# Changing a nanobody against a zinc-finger domain protein

The target is a transcription factor zinc-finger domain-containing protein from a Deltaproteobacteria bacterium.

Target sequence: MTNRETLEVLRKLGPEKVLDGMELCPSCDSLSPCIAMDGETVMHCPVCHDQGMVTVEAADRWRQAMRKLYGMREWPPYPADSR

Starting nanobody, numbered sequentially along the chain: QVQLVESGGGLVQAGGSLRLSCAVSGRTDSIYMDGWFRQAPGKEREFVAGIKSIGSRTYVADSAKGRFTISRDNAKNSVYLQMDSLKPEDTALYYCAALTRLFGGLRYYPKVYDYWGQGTQVTVSS

Modelled complex:
């Protein structure tokens, strides 16, 4: 399965679902690169480097870092509309 | 360096409608997504709706689905929340917020939003 094919399946499965050791980038939710509100500036994801997915290990490290940074006791549940 | 100003709140009877506006000014070259949150007395601030700065992607919380619609007019740097079929449970202070980091995966979490408005009160009577 190509990286592009893996990402397309992961987009359908949603956050925290795993395929071939990969999951959707928990930072950008595979929405990078994107254009800012000014209509011109391109924004890039520093976590997945616009690949849309990361290894499970990288995702776990990032979620742990965010929990610590924002003082979360547990990772917030995703609302039904977050996909 | 980003300022958000909400307007359009008020008192309305159950079943009624309101349209909230959020005027965005300052540095828009870093804004990825705008969101509406609300906070009722004694409760935590909760996600209501979000919209990407460019594109058609929108997100609406389950409690508001089918009743609330988020939209934007980038020529006016404005974001709107159309609220229909209002219920007393919708009574809250409504905030507009801007997300300037690529944390779209955390769009429902208030702490990741960098800029907030002062809020506009919505009161729905029975």

All structures and binding changes here are computed predictions, unconfirmed by measurement.

## 1. Y59L

Binder Tyr59, in CDR2, only grazes target Leu31 and Asp81. In this binder, Y59L reduces predicted binding. Leucine packs against Asp81, but binder Arg57 approaches target Arg83, and binder Lys111 loses a hydrogen bond to target Tyr70. Those indirect effects may explain the loss.

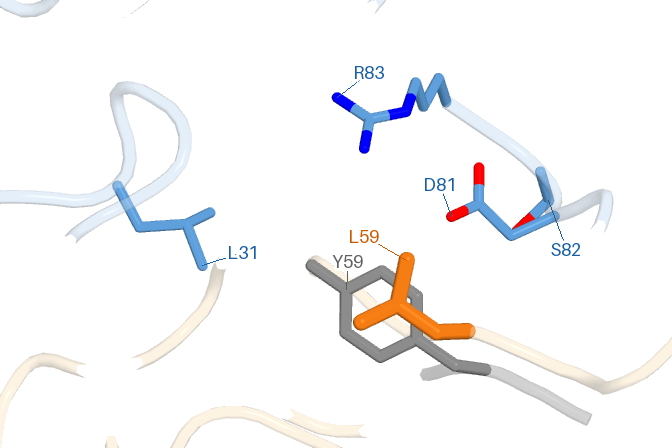
Y59L near target Leu31, Asp81 and Arg83, with the old side chain gray, the new one orange and target residues blue. In every panel, a dashed line is a polar contact in that particular model; some don't hold up in repeat predictions, and the text doesn't count them.

## 2. Y32K and Y108F

Binder Tyr32, in CDR1, rests on target Leu31, Cys34 and Met43. Binder Tyr108, in CDR3, hydrogen-bonds to the target's Pro76 backbone and contacts Tyr78 and Pro79. Think of the pair as a predicted downgrade. Lysine loses Leu31, phenylalanine loses the hydrogen bond, and binder Leu102 gives up several contacts. Either change could be responsible.

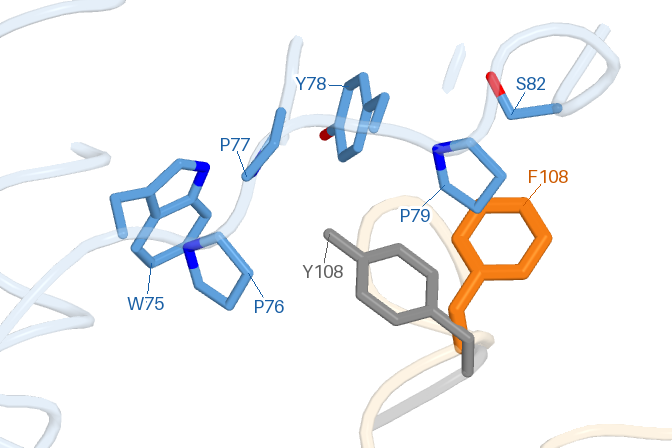
Y108F beside target Pro76, Tyr78 and Pro79.

## 3. G104N

Binder Gly104, in CDR3, makes a backbone hydrogen bond with target Ser27. G104N is predicted to help binding, and this candidate becomes the working design. Asparagine keeps that bond, packs against target Cys28 and Asp29, and hydrogen-bonds to Asp29. A small polar side chain apparently fills unused space without disturbing the loop.

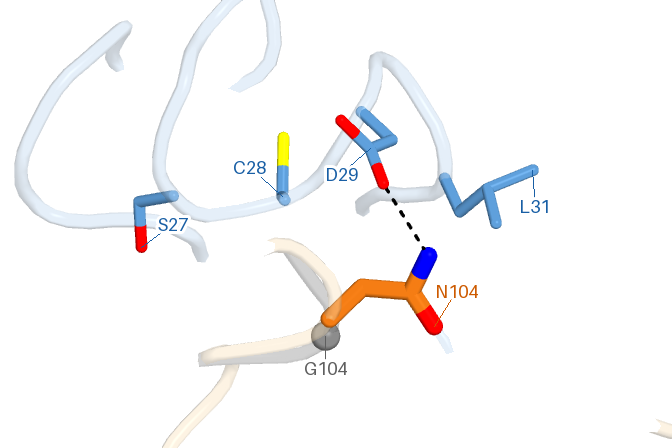
G104N beside target Ser27, Cys28 and Asp29.

## 4. R107P

Binder Arg107, in CDR3, forms salt bridges with target Asp29 and Asp81, close to Arg83. Swap in R107P and predicted binding ends up far weaker. The complex cannot be modelled reliably, leaving the cause uncertain, but proline both removes the charge and constrains the backbone.

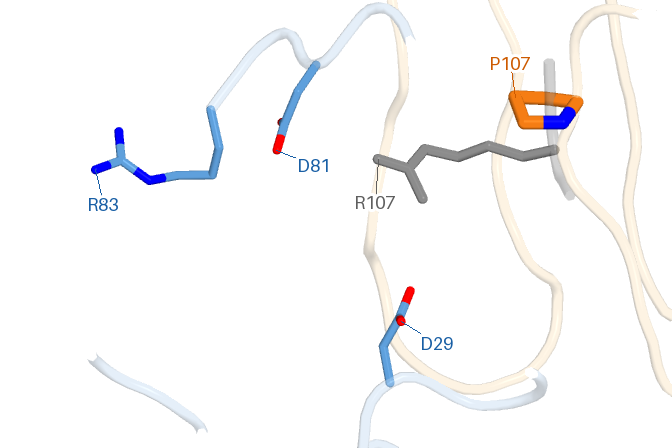
R107P with target Asp29, Asp81 and Arg83.

## 5. S53R

Binder Ser53, in CDR2, sits against target Met37. S53R sharply reduces modelled binding. Arginine hardly reaches Met37, and binder Val24 and Thr28 also lose their hold on that residue. The long side chain probably disrupts a snug site.

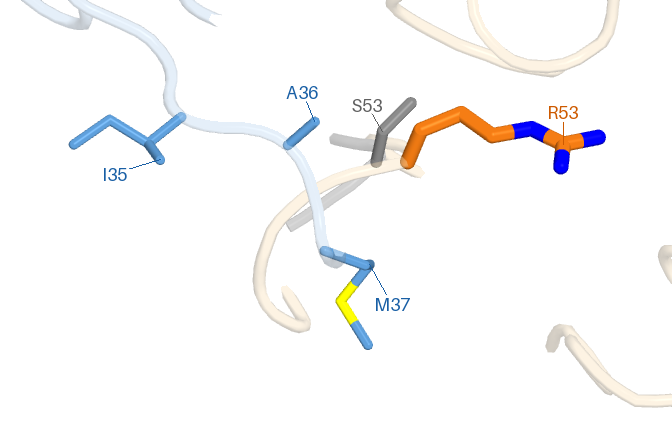
S53R near target Ile35, Ala36 and Met37.

## 6. R107K

Binder Arg107 still pairs with target Asp29 and Asp81. Think of R107K as neutral for predicted binding; it is not adopted. Lysine only brushes target Asp29 and Tyr78, so the specific salt bridges seem dispensable, at least while the positive charge remains.

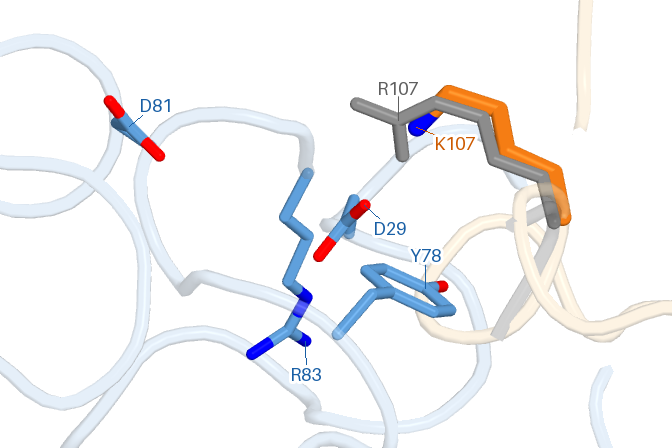
R107K near target Asp29, Tyr78 and Asp81.

## 7. G105A and Y109L

In CDR3, binder Gly105 makes a backbone hydrogen bond with target Ser27, while binder Tyr109 contacts target Tyr70, Met72 and Pro76. Together the changes help predicted binding, and both enter the working design. Alanine keeps the bond, leucine retains only Met72, and binder Lys52 gains a hydrogen bond to the target's Leu31 backbone. Alanine may steady the loop, though this candidate cannot separate the two effects.

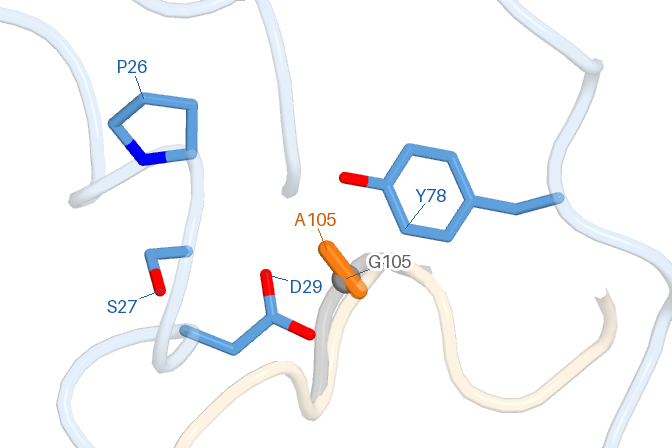
G105A near target Pro26, Ser27 and Asp29.

## 8. N104R

Binder Asn104 hydrogen-bonds to target Ser27 and Asp29 and touches Cys28. Swap in N104R and the nanobody is expected to bind far more weakly. Arginine forms a salt bridge with Asp29, but binder Arg107 loses its own, and binder Lys52 and Ala105 each lose a hydrogen bond. The larger residue seems to unsettle its neighbors.

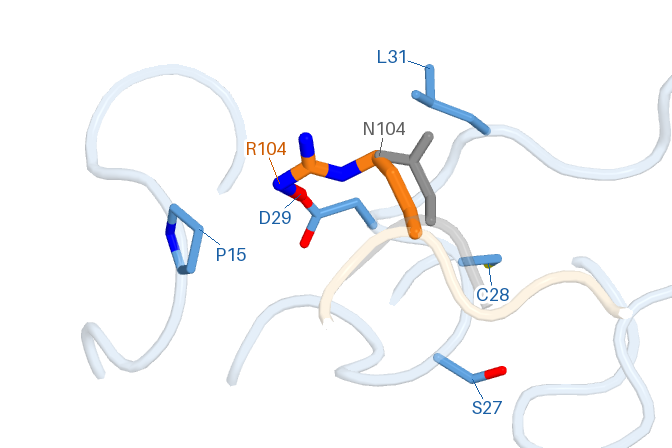
N104R beside target Ser27, Asp29 and Leu31.

## 9. R107H

Binder Arg107 bridges target Asp29 and Asp81. In this binder, R107H reduces predicted binding. Histidine, shorter and mostly uncharged, just skims target Pro79. Since lysine is tolerated and proline is not, this acidic patch probably favors a flexible, positive side chain.

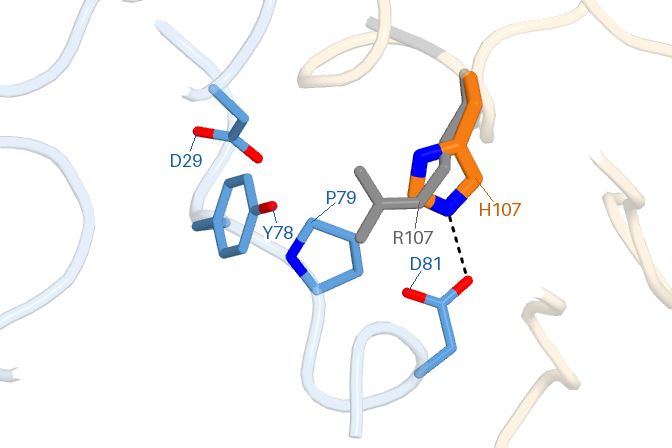
R107H near target Asp29, Pro79 and Asp81.

## 10. I54S

Binder Ile54, in CDR2, leans on target Ile35. I54S counts as a predicted upgrade and joins the working design. Serine keeps the contact and adds a hydrogen bond to Ile35's backbone, although binder Arg107 loses its bridge to target Asp29. The exposed backbone probably suits a hydroxyl better than hydrophobic bulk.

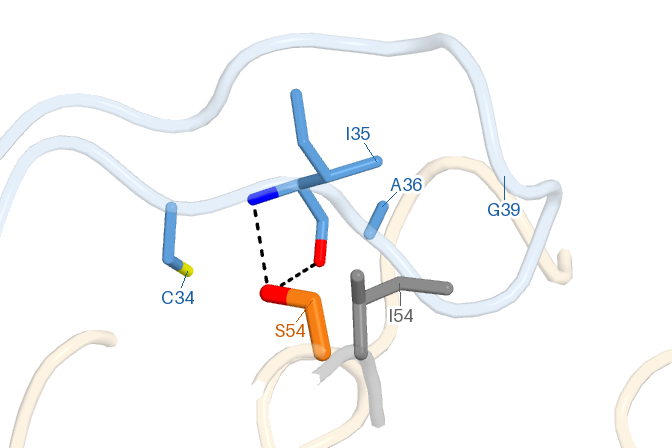
I54S beside target Cys34, Ile35 and Ala36.

## 11. Y32H

Binder Tyr32 lies against target Cys34 and Met43. Y32H hurts predicted binding badly. Histidine touches both residues, but binder Ser54 loses target Ile35, and binder Asn104 loses its hydrogen bond to target Asp29. Tyrosine's larger, more hydrophobic ring may support the surrounding loops.

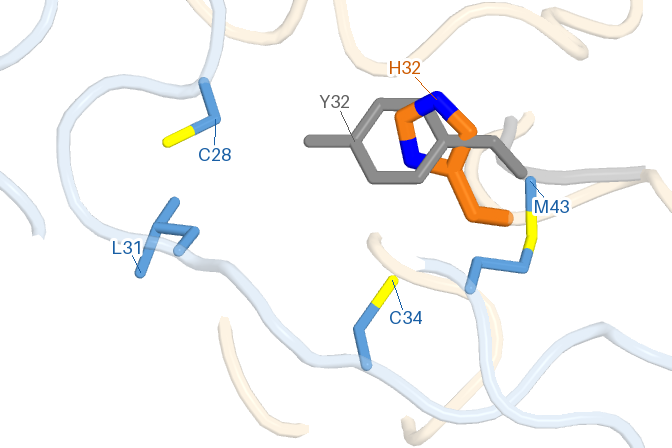
Y32H beside target Cys34 and Met43.

## 12. G55Y

Binder Gly55, in CDR2, has no consistent target contact. Swap in G55Y and predicted binding stays about level, so the working design stands. Tyrosine lies along target Leu31 through Cys34 and hydrogen-bonds to the Ser32 and Pro33 backbones. The contacts do not explain the lack of gain.

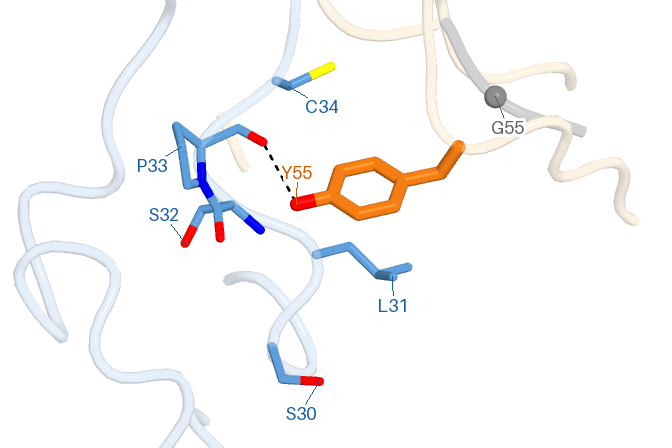
G55Y along target Leu31, Ser32, Pro33 and Cys34.

## 13. L109Y

Binder Leu109 touches target Met72. Restoring tyrosine barely alters predicted binding, and leucine stays. The ring contacts target Met72 and Pro77. With either residue acceptable here, the gain in candidate 7 more likely comes from G105A, though the background now includes I54S.

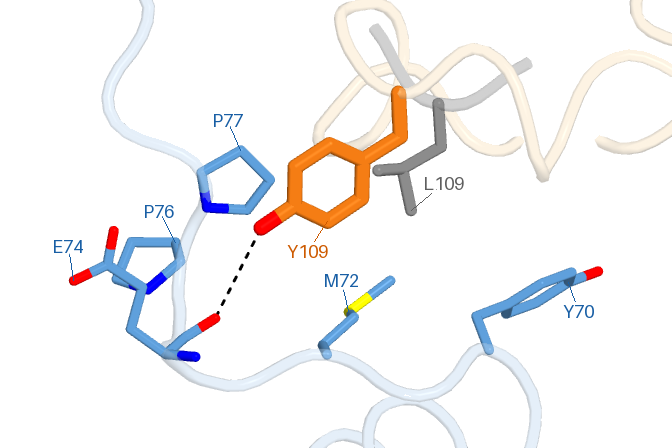
L109Y near target Met72 and Pro77.

## 14. Y32K and S53G

Binder Tyr32 covers target Cys34 and Met43, while binder Ser53 contacts target Ala36 and Met37. Think of this pair as a large predicted downgrade. Lysine retains only Met43, glycine scarcely meets the target, and binder Leu102 loses target Ser32 and His44. Poorer packing is a plausible cause, but neither change is isolated.

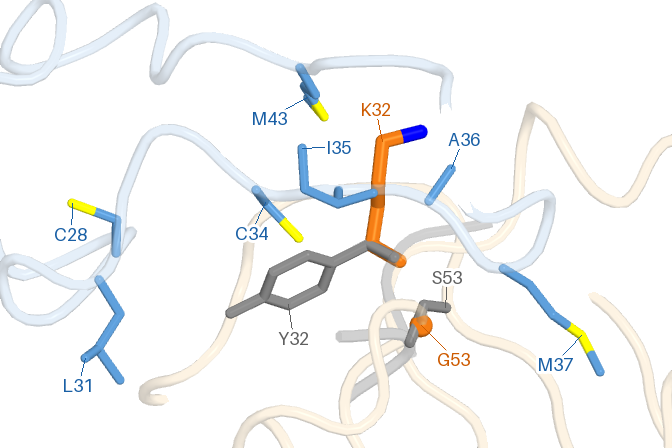
Y32K and S53G near target Cys34, Ala36, Met37 and Met43.

## 15. G55Y and F103I

Binder Gly55 makes no lasting contact, and binder Phe103, in CDR3, rests on target Trp62 and Tyr70. The pair leaves predicted binding about the same and is not kept. Tyrosine again hydrogen-bonds to target Ser32 and Pro33, while isoleucine preserves both of phenylalanine's partners. Since G55Y alone is neutral, position 103 seems to accept a nonaromatic hydrophobic residue.

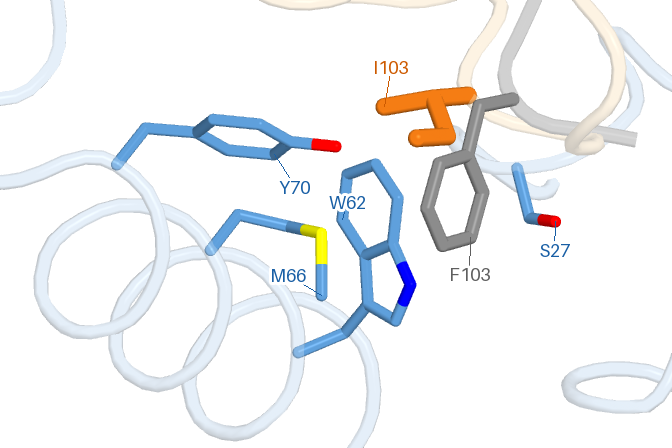
F103I beside target Trp62 and Tyr70.

## 16. T28W

Binder Thr28, in CDR1, packs against target Met37 and Asp38 and forms backbone hydrogen bonds with both. Swap in T28W and modelled binding ends up far weaker. Tryptophan preserves these interactions, so the contacts leave the drop unexplained; its bulk may strain the loop.

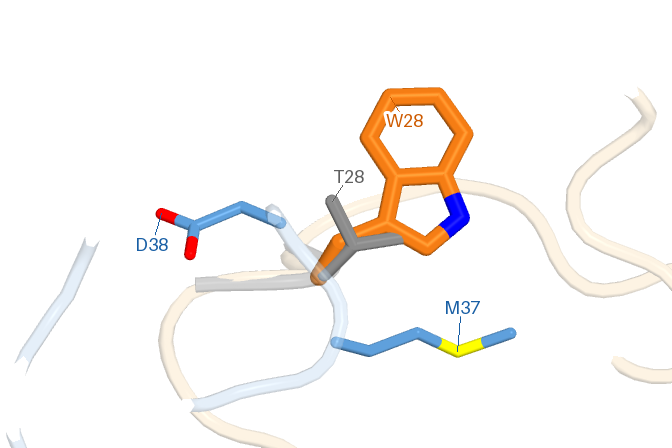
T28W beside target Met37 and Asp38.

## 17. L102D

Binder Leu102, in CDR3, nestles against target Ser32, Met43, His44 and Cys45, with its backbone hydrogen-bonded to Ser27. In this binder, L102D greatly reduces predicted binding. Aspartate keeps the backbone bond, touches target Cys28 and hydrogen-bonds to Ser32, but abandons Met43 through Cys45. A charge probably fits poorly where leucine supplies hydrophobic packing.

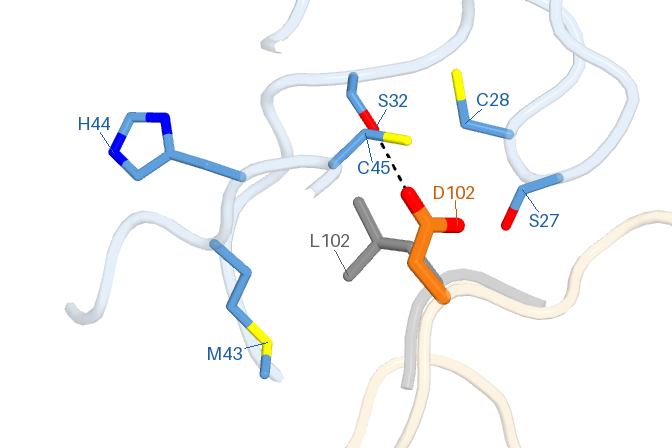
L102D among target Ser32, Met43, His44 and Cys45.

## The final design

The best design is candidate 10, carrying I54S, G104N, G105A and Y109L. It is predicted to bind far better than the starting nanobody, with a confidently modelled interface.

Final sequence: QVQLVESGGGLVQAGGSLRLSCAVSGRTDSIYMDGWFRQAPGKEREFVAGIKSSGSRTYVADSAKGRFTISRDNAKNSVYLQMDSLKPEDTALYYCAALTRLFNALRYLPKVYDYWGQGTQVTVSS

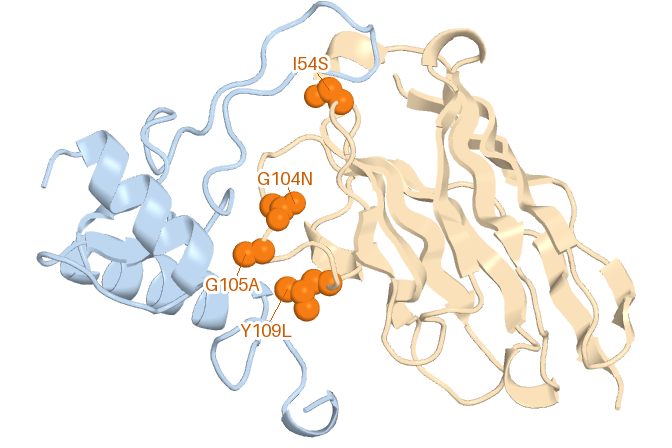
The final complex, with the target pale blue, the binder pale orange and the changed side chains as orange spheres.

## What this target wants

The predictions favor a CDR3 whose backbone grips target Ser27 through positions 102, 104 and 105. Binder position 102 suits a hydrophobic leucine against target Met43 through Cys45, position 104 a compact asparagine bonding to target Asp29, and position 105 probably alanine. Binder Phe103, Leu106 and Val112 cover the target's helical patch around Trp62, Met66 and Tyr70. Position 107 prefers arginine or lysine, while 109 accepts leucine or tyrosine.

Around target Met37, the models favor compact residues: threonine at binder position 28, and serine at 53 and 54, the latter bonding to the target's Ile35 backbone. Tyrosine remains the preferred residue at binder position 32, against target Cys34 and Met43.

The predictions argue against bulk at binder positions 28, 53 and 104, negative charge at 102, proline or histidine at 107, histidine at 32 and leucine at 59. Extra contacts alone, as with Tyr55 or Arg104 in the binder, need not improve predicted binding.